Mutational analysis of a minibinder against a Scalindua hemerythrin family protein

The starting design is an 86-residue minibinder that lays three strands and nearby loops against a mostly helical surface of its target, a hemerythrin family protein from Scalindua. All structures and binding effects described here are computed, not measured.

Target sequence: MIEWDEKYSLGIPIIDEDHKRLIGIINKAILSKEHNDDIEELMEVLSEMKKYVQTHFAREELYMVKFNYVEYQYHKEQHLDFVTKISAYENGIINADYHIASEILNYLSKWLINHVLETDKKYVDCFKKNGIMKETVNQEETEQGEGEERRSKLDRRSGIDPRKDH

Starting design: MKVKLVIDMNTSLIVDIPDEELEGVEEDVDLLGDVVHDMSMEELREYDPDFAASMPYVTGFFEDSNGNIYIFSLKRDGIVLTREPQ

The two are predicted to dock like this:
Amino acid sequence: MIEWDEKYSLGIPIIDEDHKRLIGIINKAILSKEHNDDIEELMEVLSEMKKYVQTHFAREELYMVKFNYVEYQYHKEQHLDFVTKISAYENGIINADYHIASEILNYLSKWLINHVLETDKKYVDCFKKNGIMKETVNQEETEQGEGEERRSKLDRRSGIDPRKDH
Amino acid sequence: MKVKLVIDMNTSLIVDIPDEELEGVEEDVDLLGDVVHDMSMEELREYDPDFAASMPYVTGFFEDSNGNIYIFSLKRDGIVLTREPQ
């Protein structure tokens, strides 16, 4: 069981609440392993995990784009990789023995905790500086970027403008 | 209503949903999600059909006529809308 620890807090309440909910879902996955042998229960937990992760990732990605976070592409790729894997594992769990299913859930739990502790921490200064808890944000992006070496090849045009005004 | 699909940091698609498509829809989050999903997928397929067929999801957002901000995760077979607190 994973207990919420203040070291997991990013100091951003809406995101901290997302992370608490995700930890709760991971704990359900751990408990369902201990109830042993109910693959349907594991699939329900996985479905819950998918839904909350979709909301959480969308929120982070919106803020990363809005605030011009320099590591957005790297962070987004981790989100895409996780979603792809969880979908593939969902199909595999239906036909897997229980041991394989429990190893998959253990991997997902480990991934999520590492993501919160390592990857999400990296955007905290960017988000707070840009006023995620208030609307007043001055535009000075120099502290994150040095020349924007990260970029997409899908340069379709009218790029996103993440400024705070509408 | 303009829906923004975030393709990457420098690229977004604007899905311009006519008011006629929203008539009687904005009060029901499920119906609103259906309209946003279908029109966003149509625009995405026009933009890059291979990406639309293979992407795990696309993040997007929009503001409704009442000023509520929604974020969403767009999948080929569905959408998850979340109303942001404000």

Binder T59, F61 and I71 cover the target surface around A58 and L62. Binder Y57 and T59 hydrogen-bond to target E61, binder T82 hydrogen-bonds to target T55, and binder E84 forms a salt bridge with target R59. Binder S73 and K75 rest against target Q54, while binder M9 lies among target V65, N68, Y69 and Y72. Each variant places mutations in the incumbent, the best binder so far.

(1) The short version for F61->Y + I71->F: likely no change in binding. Y61 meets target L62 as phenylalanine did, and the larger F71 keeps target A58, R59 and L62 while reaching T55. The added contact brings no evident benefit, and the starting design remains the incumbent.

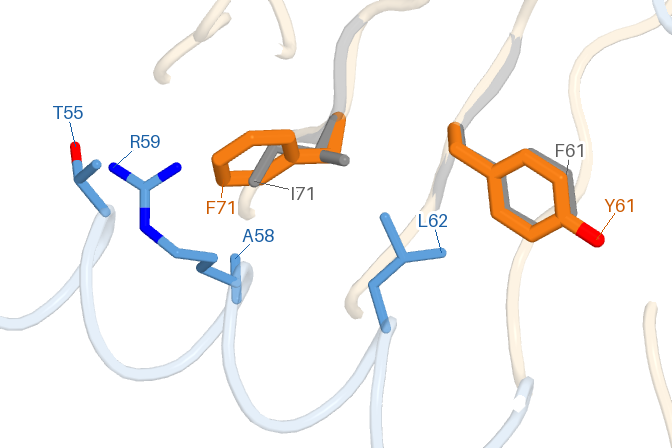
F61->Y and I71->F, with old side chains in gray, new ones in orange, and target T55, A58, R59 and L62 in blue. Dashes in these pictures mark polar contacts in a single prediction; the text goes by what most predictions agree on, which may be fewer bonds.

(2) F61->Y + R83->K is expected to improve binding. The ring at 61 gains a hydroxyl and still lies against target L62, while neither residue at 83 makes lasting contact. The binder settles differently, but these contacts do not explain the gain. Both mutations are carried forward.

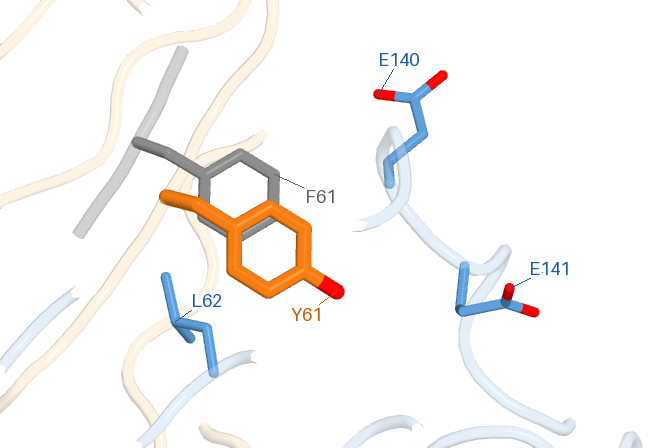
F61->Y with target L62, E140 and E141.

(3) Predicted binding, given T59->I + I69->V, stays level. I59 remains against target A58 and L62 but trades the hydrogen bond to E61 for simple packing, and V69 meets target I160. Elsewhere, binder V6 and S73 gain contacts, while binder Y57 leaves target K76 and binder I71 leaves target A58. Gains and losses may cancel, and the incumbent stands.

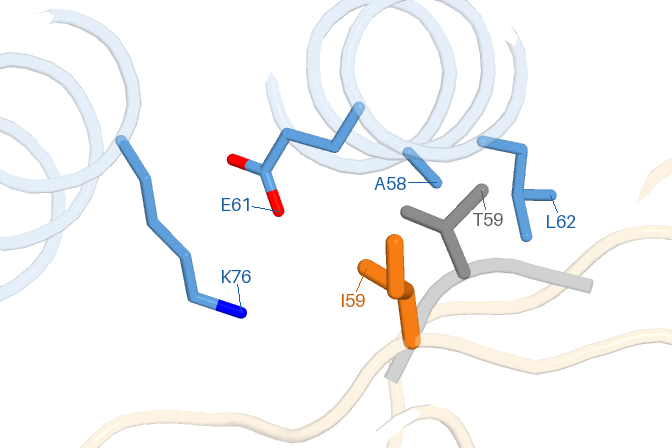
T59->I with target A58, E61, L62 and K76.

(4) For E63->Q + K75->M, the short version is likely better binding. In the incumbent, binder K75 sits near target K50, another positive charge. Uncharged M75 rests against target Q54, as binder S73 now does again, and position 63 has no stable contact before or after. Relief of repulsion is a plausible cause, although the mutations are not separated. This variant becomes the incumbent.

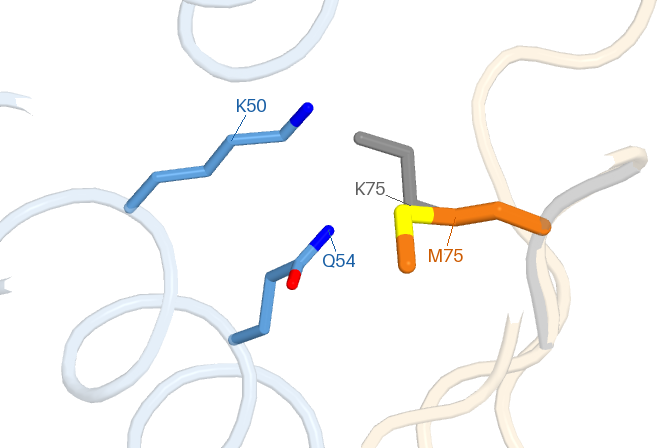
K75->M with target K50 and Q54.

(5) I71->F + F72->A is expected to weaken binding greatly. F71 keeps target R59 and L62 but loses A58, and the salt bridge from binder E84 to target R59 breaks. Position 72 only grazes the target, so removing its ring may instead disturb the binder's own packing. Neither mutation is kept.

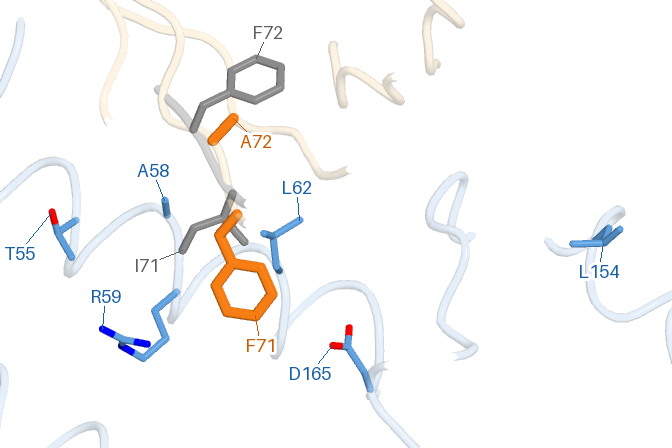
I71->F and F72->A with target T55, A58, R59 and L62.

(6) Modelled binding drops with E84->R + Q86->E. Arginine cannot replace glutamate as the partner of positively charged target R59, and it only brushes target Y63 and E135. E86 makes a marginal contact with target V137. The lost salt bridge is the likeliest cause, and the incumbent is retained.

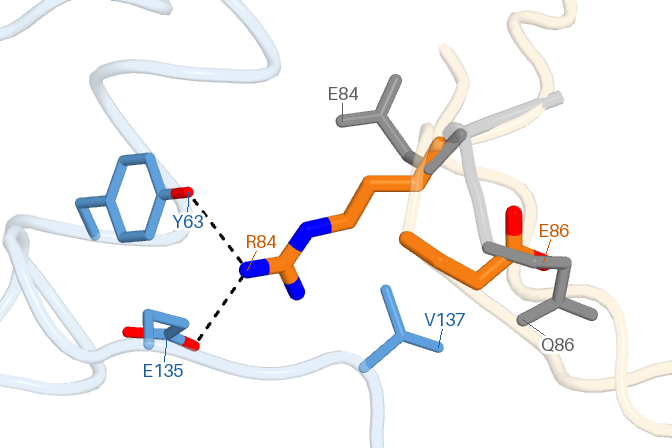
E84->R and Q86->E with target Y63, E135 and V137.

(7) In short, L13->I + Y57->F likely gives much worse binding. F57 still lies against target E61, H79, L80 and V83, but it lacks the hydroxyl that bonded to E61 and no longer reaches K76. Position 13 has no lasting target contact, which points to the hydroxyl, though an effect within the binder is not excluded. The variant is dropped.

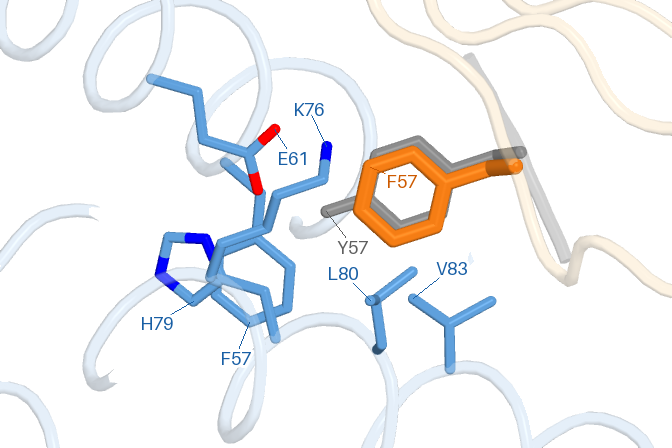
Y57->F with target E61, K76, H79, L80 and V83.

(8) T11->P + I69->T is expected to weaken binding. P11 gains a contact with target G147, position 69 makes no stable contact in either form, and binder T59 moves its packing from target L62 to E61. Proline lacks a backbone hydrogen-bond donor and may unsettle the second strand, where it sits. The incumbent is unchanged.

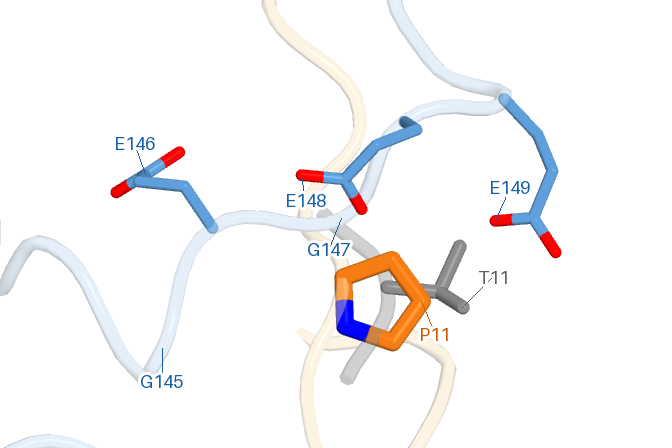
T11->P with target residues G145 through E149.

(9) Computed binding, given M9->F + E46->P, drops sharply. The flexible methionine fitted against target V65, N68 and Y72, whereas F9 meets Q73 and K76 in a different binding arrangement. P46 has no lasting target contact but falls in a binder helix. Either a poorly fitting ring or a distorted helix could be responsible, and neither mutation is retained.

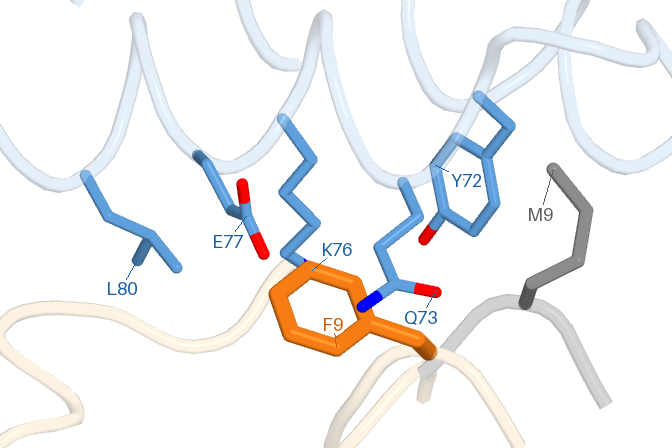
M9->F with target Y72, Q73, K76, E77 and L80.

(10) The short version for I71->L + E84->M: likely much worse binding. Leucine branches farther from the backbone than isoleucine and loses target A58 while keeping R59 and L62. Neutral M84 only skims target R59 and Y63, with no salt bridge. Both losses may contribute, and the incumbent stays.

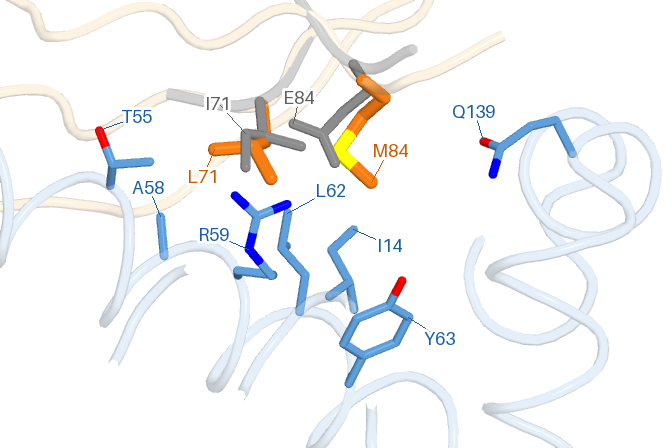
I71->L and E84->M with target A58, R59, L62 and Y63.

(11) N10->K + M75->P is expected to weaken binding severely. P75 retains little of methionine's contact with target Q54, and the binder adopts a different placement. Loop position 10 makes no stable contact either way, so disruption of the fourth strand by proline is a reasonable inference. The variant is set aside.

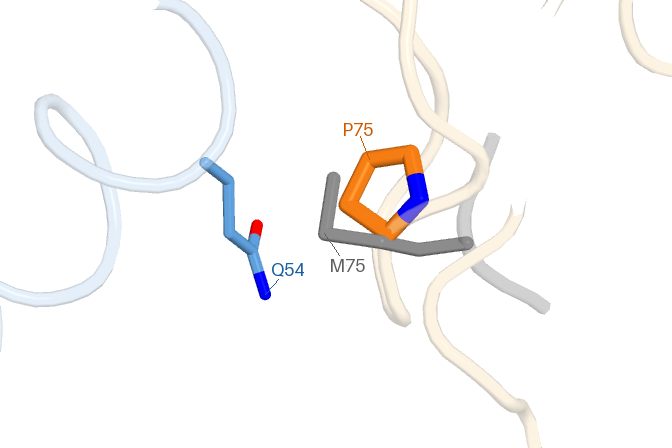
M75->P with target Q54.

(12) Predicted binding holds level with I14->E + P85->E. Neither position engages the target persistently, before or after, which may explain why the new charges are tolerated. Binder M75 also loses target Q54 without evident cost, suggesting that this contact is dispensable. The incumbent stands.

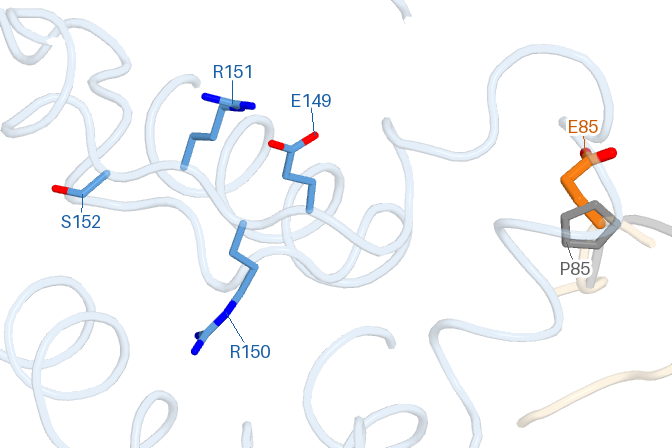
P85->E with target E149, R150, R151 and S152.

(13) For M75->H + P85->R, the short version is likely worse binding. H75 keeps the contact with target Q54 and adds a hydrogen bond to it, but binder S73 loses that same residue. R85, like the proline, finds no lasting partner. The new bond may not repay the cost of shielding a polar ring from water. Neither mutation is adopted.

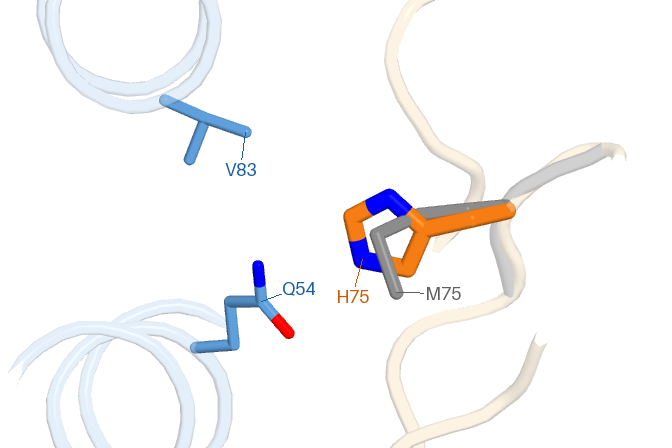
M75->H with target Q54 and V83.

(14) I69->R + I71->W is expected to weaken binding substantially. R69 gains a hydrogen bond to the backbone of target Q139, but W71 loses target A58 and binder E84 loses its salt bridge. As in variant 5, a bulky ring beside target R59 may disturb that charge pair, although F71 was accommodated in the different background of variant 1. The incumbent is retained.

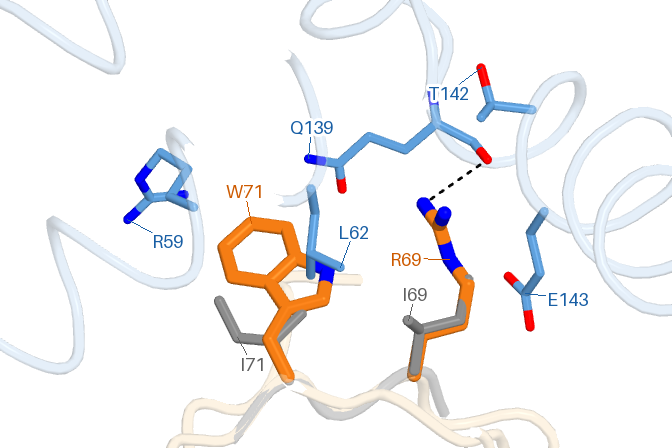
I69->R and I71->W with target R59, L62 and Q139.

(15) Modelled binding, given K83->R + Q86->D, stays level. Position 83 still has no stable partner, and D86 only brushes target T136. Restoring arginine at no apparent cost suggests that Y61 supplied the gain in variant 2, though the accompanying mutation leaves this uncertain. The incumbent stays.

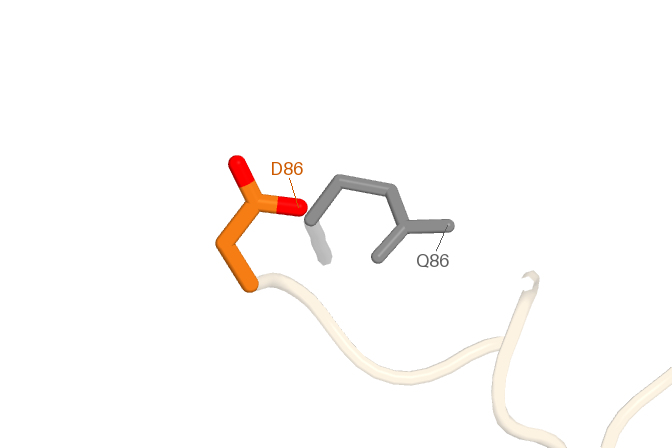
Q86->D, with no target residue near enough to be drawn.

(16) In short, M75->K + V80->A likely gives worse binding. Lysine again places a positive charge near target K50, and the smaller A80 gives up most of valine's contact with target Q54. The result agrees with the repulsion inferred in variant 4, but lost packing may also contribute. The variant is not kept.

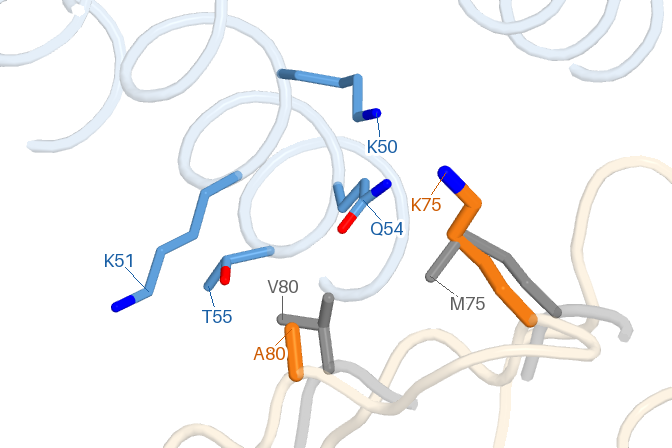
M75->K and V80->A with target K50, K51, Q54 and T55.

The best design overall is variant 4, which carries F61->Y + E63->Q + K75->M + R83->K. It is predicted to bind far better than the starting design, and its interface is modelled with confidence.

Final design: MKVKLVIDMNTSLIVDIPDEELEGVEEDVDLLGDVVHDMSMEELREYDPDFAASMPYVTGYFQDSNGNIYIFSLMRDGIVLTKEPQ

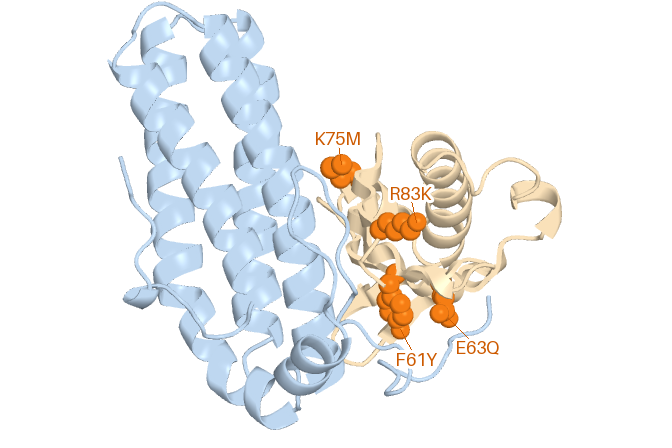
The final complex, with the target in pale blue, the binder in pale orange, and side chains that differ from the start as orange spheres.

The predictions favor a binder that covers target A58 and L62 with a largely nonpolar patch and surrounds it with specific polar contacts. In the patch, they favor tyrosine at binder position 61 and isoleucine at 71, where no variant with a replacement improves on the incumbent. Position 59 appears to accept threonine or isoleucine. Around the patch, they favor tyrosine at 57, with its hydroxyl on target E61 and its ring against H79, L80 and V83, and glutamate at 84 opposite target R59. Every variant that loses this salt bridge is predicted to bind worse.

Near target K50 and Q54, the preferred binder residues are an uncharged, flexible methionine at 75 and valine at 80, alongside S73. Methionine at binder position 9 suits target V65, N68 and Y72. Binder P56 and T82 also contact the target but are never varied. Because all mutations come in pairs and the binder moves in every variant, these assignments remain inferences. With that caveat, the predictions argue against positive charge facing target K50 or R59, loss of the hydroxyl at binder position 57, bulky rings at 9 or 71, and proline within the binder's strands or helix.